The surface this nanobody covered was mostly helical, a patch where leucine, threonine and alanine side chains lay among lysines and glutamates. It belonged to the target, a DUF1330 domain-containing protein from Pseudomonadota. All structures and binding effects described here were computed, and would need confirming at the bench.

Target sequence: MPRGYVIATIQITDASRYDKYRALASEAIAAHRGRVLVRGGHNEVMEGSAPGRTVVIEFDSLEQARRFYSSLEYTKARAAREGAADLNWFVVQGIDD

Starting nanobody sequence: QVQLVESGGGLVQAGGSLRLSCAASGFTIDSSFVAWYRQAPGKQRELVAAIDEPSSTHYADFVKGRFTISRGNAKNTVYLQMNSLSVEDTAVYYCATDRKTPSGRKENYWGQGTQVTVSS

Backbone model:
Amino acid sequence: MPRGYVIATIQITDASRYDKYRALASEAIAAHRGRVLVRGGHNEVMEGSAPGRTVVIEFDSLEQARRFYSSLEYTKARAAREGAADLNWFVVQGIDD
Amino acid sequence: QVQLVESGGGLVQAGGSLRLSCAASGFTIDSSFVAWYRQAPGKQRELVAAIDEPSSTHYADFVKGRFTISRGNAKNTVYLQMNSLSVEDTAVYYCATDRKTPSGRKENYWGQGTQVTVSS
Repeated sequence: MPRGYVIATIQITDASRYDKYRALASEAIAAHRGRVLVRGGHNEVMEGSAPGRTVVIEFDSLEQARRFYSSLEYTKARAAREGAADLNWFVVQGIDD
Repeated sequence: QVQLVESGGGLVQAGGSLRLSCAASGFTIDSSFVAWYRQAPGKQRELVAAIDEPSSTHYADFVKGRFTISRGNAKNTVYLQMNSLSVEDTAVYYCATDRKTPSGRKENYWGQGTQVTVSS
């Protein structure tokens, strides 16, 4: 089964509220067996623009990544970050291994 | 024991309004995270609205401006006021919450659902 990935680019606009989100998101990721591969690590723009932080989370499948987004646990985290960040947030299917 | 019961669903004409209720027992909901979800036949369950403490609210993009989530602490109830309903709003609506068990683990609790049917 190909893995599923959450990919996000995040520009934080309210650091204290974002910290609350981060704690709740960590709980949600653990509850859904997500594996954090990138979480705001140093990045360098080689072409174009890449604002803010990058987050990459691996799930066992695309369906699991979708379930994570819709889950009660992640919904609680999403509510906490409303108005605290500008972001793109999407799921993508990995290659077949 | 924690229990959630939805009510207030029914048949309504397009453009009409309904008020759904999520009544809690076994805890007070004035400090609890509560979310409304819906599931139409053949579709995945999707978030509609959520409320957390102190009064932080969140709405799915498709419902902003038409629906309002609120607390009715005197009745231990969370409401979803739905205005300007359309046929696309036809679904079973569920409320859900989380709570820590005595062991410290968080568990999810879901109601049984209430049917909303919007006729044109």

Residues are numbered sequentially along each chain, with no antibody numbering scheme. At the start, the binder's F33, in CDR1, lay against target L72, T75 and K76. From the framework, Y37 hydrogen-bonded to target T75 and the backbone of S70 and S71, and L47 also met that threonine. H58, in CDR2, reached target A79 and E82. In CDR3, A96 and N108 rested on target L72, N108 hydrogen-bonded to target E73, and D98 and K106 formed salt bridges with target K76 and E27, respectively. This design served as the first running best.

F33I and D52G on the binder brought predicted binding down against the running best. Isoleucine still touched target L72, T75 and K76, while glycine in CDR2 gave up the aspartate's faint contact with K76. Elsewhere, binder Y37 lost its hydrogen bonds to target S71 and T75, and binder H58 its bond to target E82, suggesting that the binder sat less snugly.

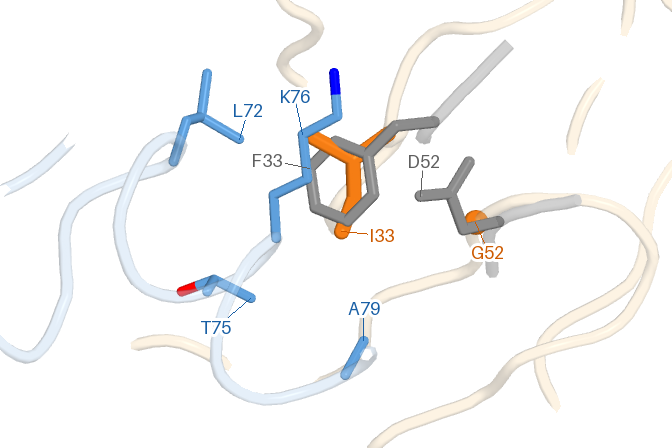
F33I and D52G are shown with old side chains in gray, new ones in orange, and target L72, T75, K76 and A79 in blue. The close-ups each come from a single predicted structure, whose polar contacts are dashed; only those that persist from model to model count as bonds in the text.

Carrying T97N and N108S in CDR3, the binder was predicted to bind less well than the running best. Position 97 only grazed target L72 before and after. The asparagine at 108 had leaned on target L72 and hydrogen-bonded to E73, whereas serine hardly reached either, so it may simply have been too short.

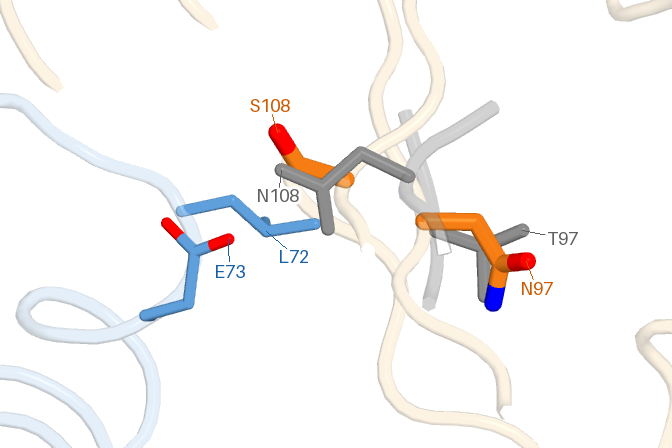
N108S and T97N are shown beside target L72 and E73.

For F33I with N108F, predicted affinity was greatly diminished versus the running best. The variant could not be placed reliably on the target, leaving no new contacts to read. Chemically, it lacked both the ring that had covered target L72, T75 and K76 and the amide that had bonded to target E73.

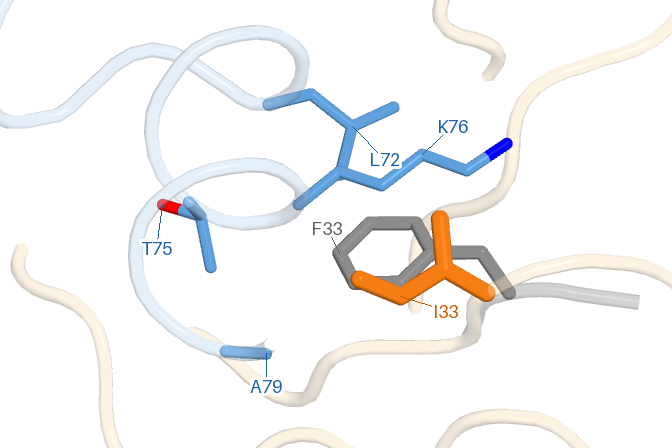
F33I is shown with target L72, T75, K76 and A79, the variant superposed on the earlier design's pose.

F33Q and N108Y sent computed binding far below the running best. Again no trustworthy arrangement emerged. Glutamine put a flexible polar group where phenylalanine had offered target L72 a flat nonpolar face, and tyrosine needed more room than asparagine beside target E73. Either could have been responsible.

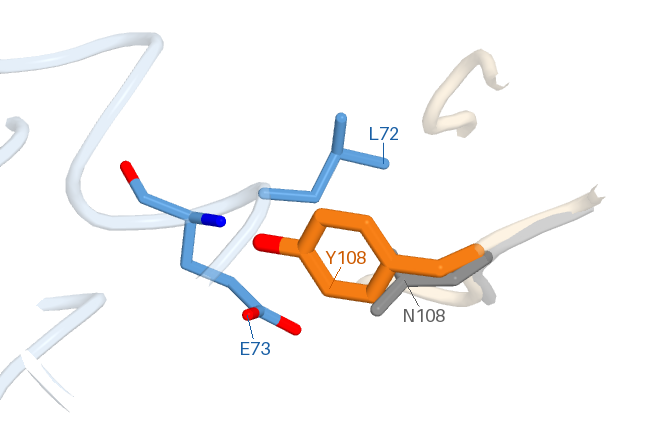
N108Y is shown near target L72 and E73, the variant superposed on the earlier design's pose.

With D52S and N108W, the binder was severely impaired in predicted binding relative to the running best. Its position on the target was uncertain even with binder F33 intact. Since the aspartate had only brushed target K76, the likelier culprit was the large indole replacing the amide next to target L72 and E73.

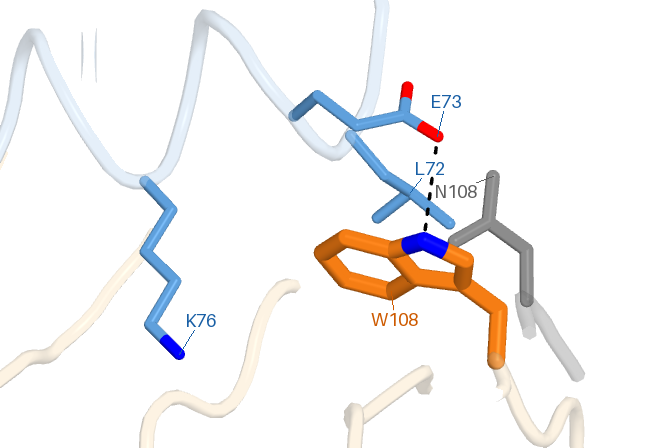
N108W is drawn with target L72, E73 and K76.

Modelled affinity improved over the running best with D52M and T57P, both in CDR2. Where aspartate had scarcely met target K76, methionine settled against both K76 and A80, plausibly because a flexible nonpolar chain suited the lysine's hydrocarbon stem and the alanine's methyl. Position 57 stayed at the fringe of target E82, though proline may have stiffened the loop. Binder S55 gained hydrogen bonds to the backbone of target A79 and A80, while binder H58 came off A79. Both mutations were carried forward, their shares of the gain unresolved.

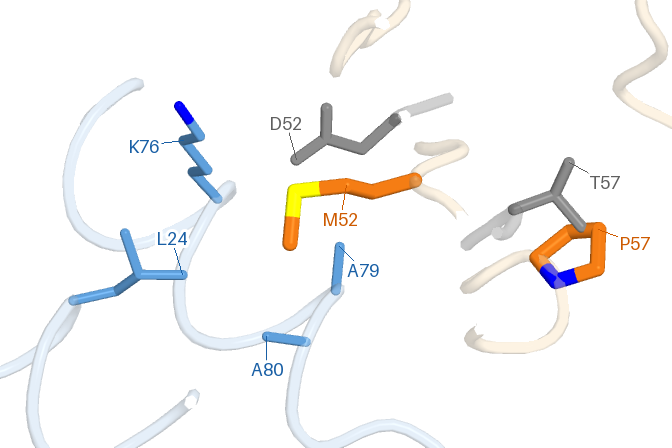
D52M and T57P appear with target L24, K76, A79 and A80.

F33L and S55G took predicted binding far below this new running best. The phenylalanine had by now also reached target A79; leucine held target L72, T75 and K76 but fell short of it. Glycine removed the serine's hydrogen bonds to the target backbone, binder M52 slipped off target A80, and binder D98 no longer pressed against target K76. The hold on that end of the helix appeared to have loosened.

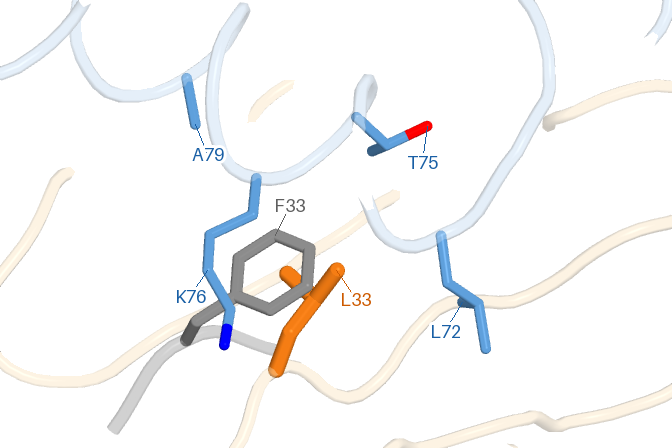
F33L is shown against target L72, T75, K76 and A79.

Bearing F33Y and K106V, the binder was expected to bind much more weakly than the running best. Tyrosine added hydrogen bonds to target T75 and the backbone of K76, but lost A79. Valine in CDR3 had no lasting contact, which relieved the lysine's proximity to the like-charged target K76 at the price of the salt bridge to target E27. That lost bridge, the added hydroxyl or both could have accounted for the drop.

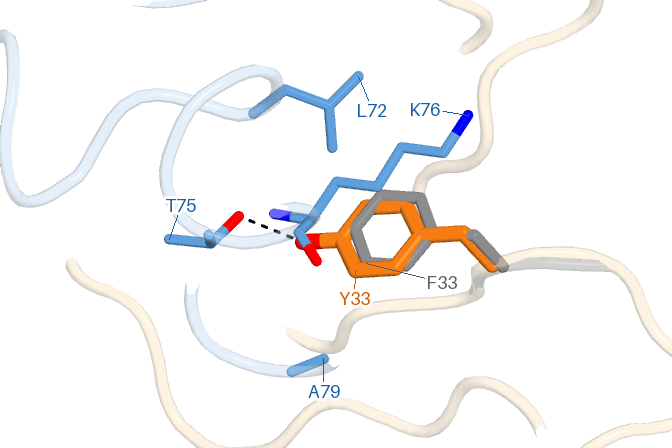
F33Y is drawn beside target L72, T75, K76 and A79.

For T97V with N108Y, computed affinity fell steeply from the running best. No dependable model of the complex resulted. Valine was close in shape to the threonine, which had only skimmed target L72, so suspicion fell more on the ring replacing the hydrogen-bond partner of target E73.

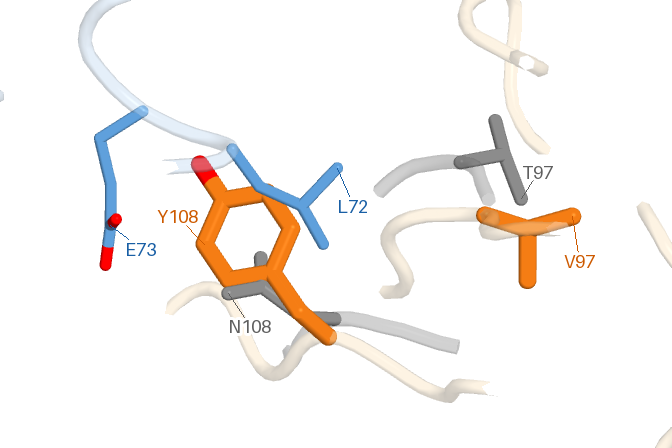
N108Y and T97V appear with target L72 and E73.

S56T and H58L in CDR2 moved predicted binding up from the running best. Histidine had been lying against target R78 and E82 and hydrogen-bonding to both. Leucine gave up those bonds and nestled against target R78 and A79, which suggested that nonpolar fit could serve better here than exposed polar contacts. Threonine at 56 stayed peripheral, brushing target R17 as well as E82, but its contribution could not be separated. Both mutations joined D52M and T57P in the running best.

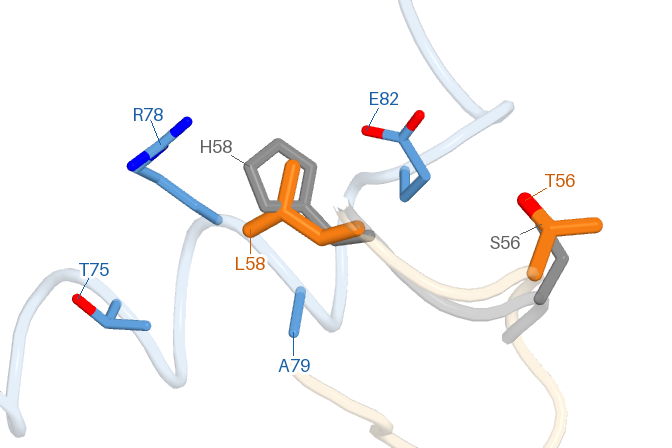
H58L and S56T are shown with target T75, R78, A79 and E82.

Carrying F33Y and T97I, the binder was heavily impaired in modelled binding relative to the running best. Tyrosine kept all the phenylalanine's neighbours and added hydrogen bonds to target T75 and K76, while position 97 remained marginal to target L72. The contacts did not explain the loss, although burying a hydroxyl can cost more than its hydrogen bonds repay.

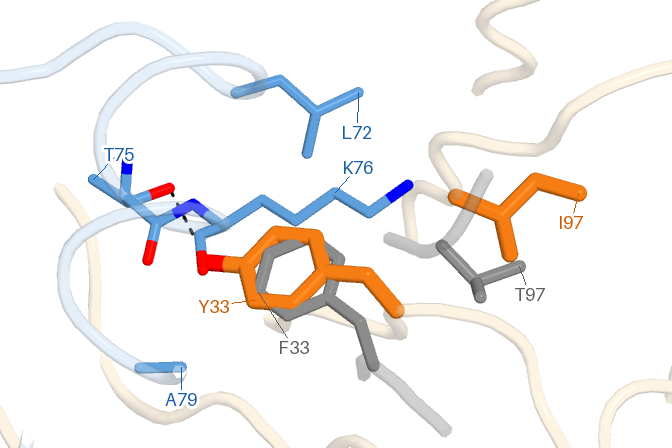
F33Y and T97I are drawn with target L72, T75, K76 and A79.

Predicted affinity was sharply diminished versus the running best with F33Y and A35I, both in CDR1. Isoleucine pressed on target L72 and T75, which alanine had hardly reached, but tyrosine retained only target K76. Binder Y37 lost its hydrogen bond to target T75, and binder M52 and S55 both let go of target A80. The combined bulk may have propped the surfaces apart.

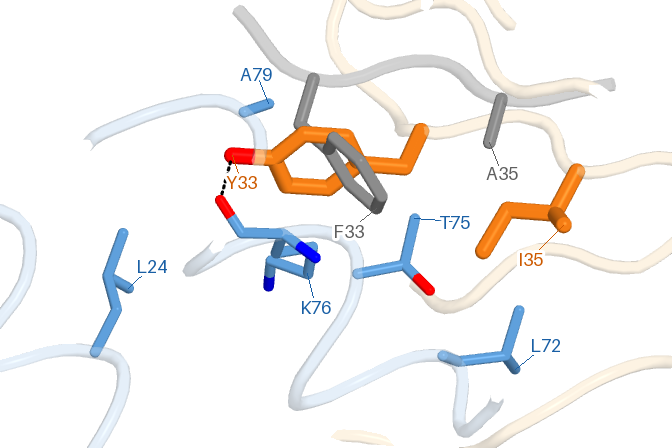
F33Y and A35I appear among target L24, L72, T75, K76 and A79.

S31G and A35L, also in CDR1, lowered computed binding against the running best. Glycine shed only a glancing contact with target K76. Leucine reached target T75 and binder D98 picked up target L72, but binder Y37 and A96 left L72, and Y37 lost its hydrogen bond to T75. As with isoleucine, a larger residue at 35 seemed to displace its neighbours.

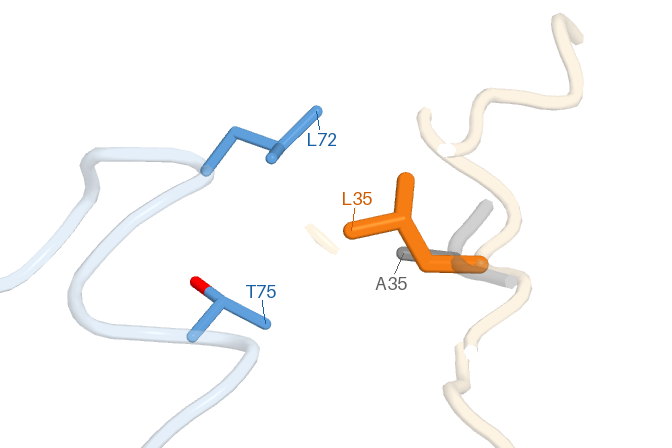
A35L is shown beside target L72 and T75.

With P57D and D98P, the binder was predicted to be weaker than the running best. Proline in CDR3 touched target L72 but abolished the salt bridge to target K76, a likely cost, and aspartate at 57 found no partner. Binder T56 moved against target A79 and E82, while binder S55 lost its bond to target A80 and framework W110 its contact with target L72.

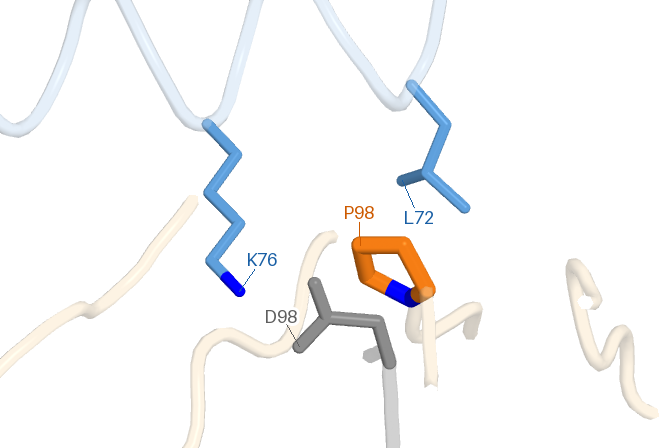
D98P is drawn with target L72 and K76.

For M52G with L58H, expected affinity declined from the running best. Glycine vacated the methionine's place against target K76, A79 and A80, and binder S55 lost its backbone bond to A80. The restored histidine regained a hydrogen bond to target E82 but lacked the leucine's contact with target R78. The result fitted a preference for nonpolar cover here, without apportioning the loss.

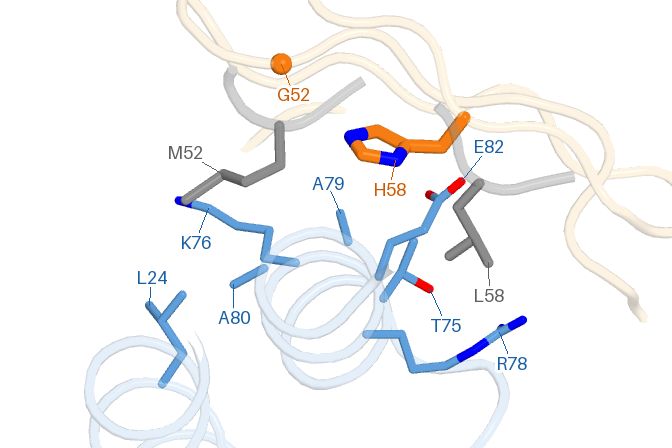
L58H and M52G are shown with target L24, T75, K76, R78, A79, A80 and E82.

P57I and T97I brought predicted binding down from the running best. Isoleucine at 57 lost a faint contact with target E82, and position 97 still only grazed target L72. Neighbours rearranged: binder Y37 and D98 gained contacts with target L72 and binder T56 with target A79, while binder S55 lost its bond to target A80. An indirect effect on loop shape was plausible, but the contacts gave no clear answer.

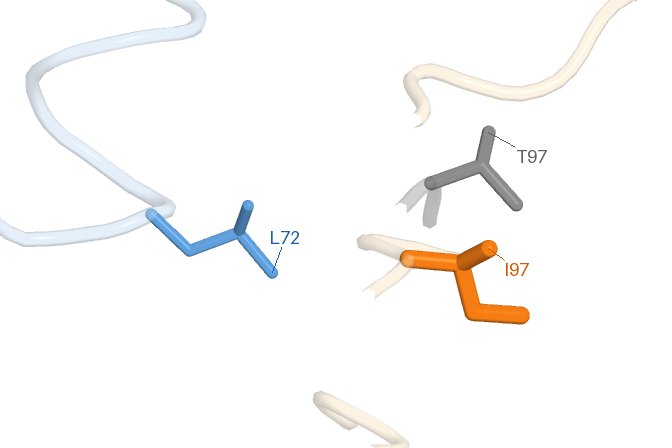
T97I appears next to target L72.

Carrying A96W and N108A in CDR3, the binder was far poorer in computed binding than the running best. It found no well-defined seat on the target. Both original residues had rested on target L72; tryptophan probably overfilled the alanine's space, and alanine at 108 had no side-chain group to bond with target E73.

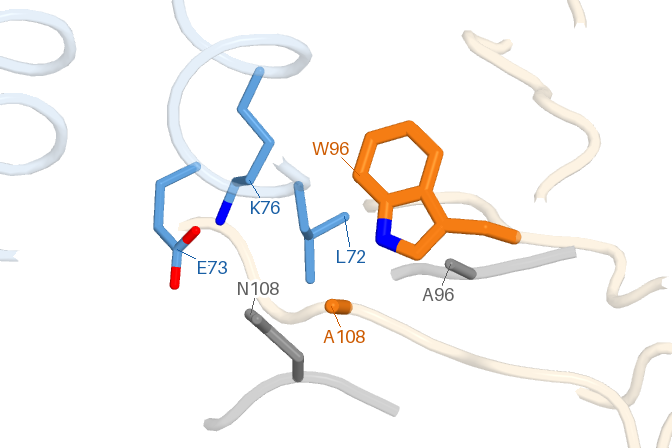
A96W and N108A are drawn with target L72, E73 and K76.

Modelled affinity was reduced versus the running best by S55P and N108D. Proline removed the hydrogen bond to the backbone of target A80. Aspartate, nearly the shape of asparagine, stayed on target L72 but replaced the hydrogen bond to target E73 with a negative charge close to that glutamate. Both changes looked unfavourable.

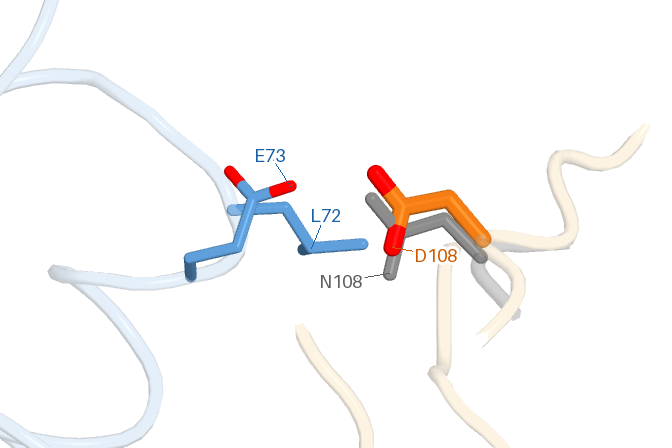
N108D is shown beside target L72 and E73.

L58D and N108F left predicted binding below the running best. The nanobody docked differently: aspartate formed a salt bridge with target K76 in place of the leucine's contacts with R78 and A79, and phenylalanine lay on target T75, R78, A79 and E82, away from L72 and E73. The shift was consistent with an aromatic ring fitting poorly in the asparagine's original site.

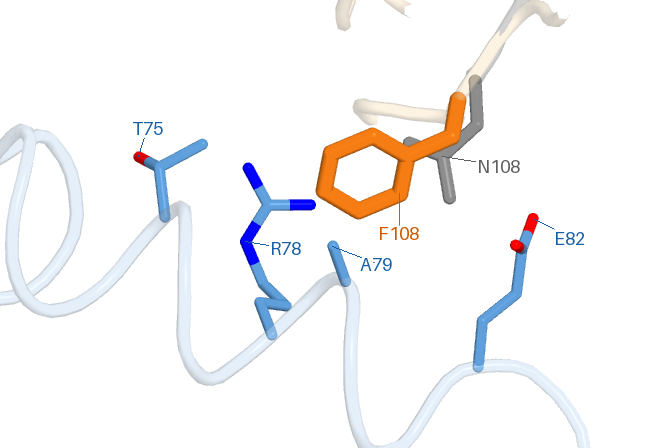
N108F is shown with target T75, R78, A79 and E82, the old binder superposed on the new pose.

The best design overall was therefore the one carrying D52M, S56T, T57P and H58L, all in CDR2. It was predicted to bind far better than the start, with moderate confidence in the modelled interface.

Final nanobody sequence: QVQLVESGGGLVQAGGSLRLSCAASGFTIDSSFVAWYRQAPGKQRELVAAIMEPSTPLYADFVKGRFTISRGNAKNTVYLQMNSLSVEDTAVYYCATDRKTPSGRKENYWGQGTQVTVSS

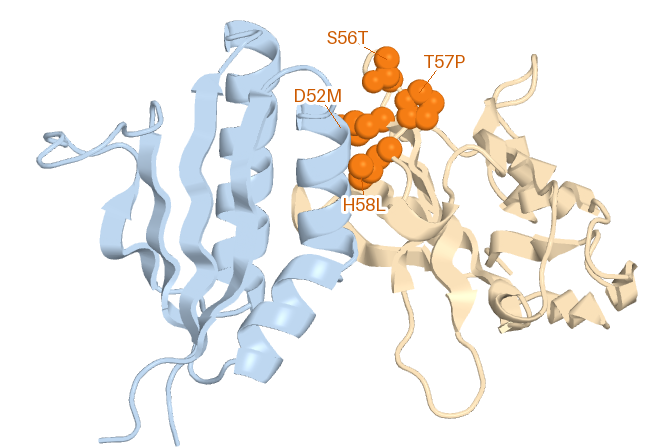
The whole final complex is shown with the target in pale blue, the binder in pale orange, and side chains that differ from the start as orange spheres.

What the predictions favoured was close nonpolar cover of the target helix from L72 to A80. On the binder, that meant phenylalanine at 33 in the centre, Y37, L47, A96 and W110 around target L72 and T75, and methionine at 52 and leucine at 58 over the stretch from target K76 to A80. Around these, the favoured design kept matched polar partners: binder N108 for target E73, binder D98 for target K76, binder K106 for target E27, and binder S55 for the backbone of target A80. Binder T56 and P57 accompanied the gains while making little contact.

Because the mutations came in pairs, each single-position preference remained an inference. With that caution, the predictions argued against replacing binder F33, even with tyrosine, enlarging the alanines at 35 and 96, stripping the side chains from 52 or 55, or breaking the salt bridges. At 108 they favoured the compact, neutral amide of asparagine over a shorter side chain, an acid or an aromatic ring.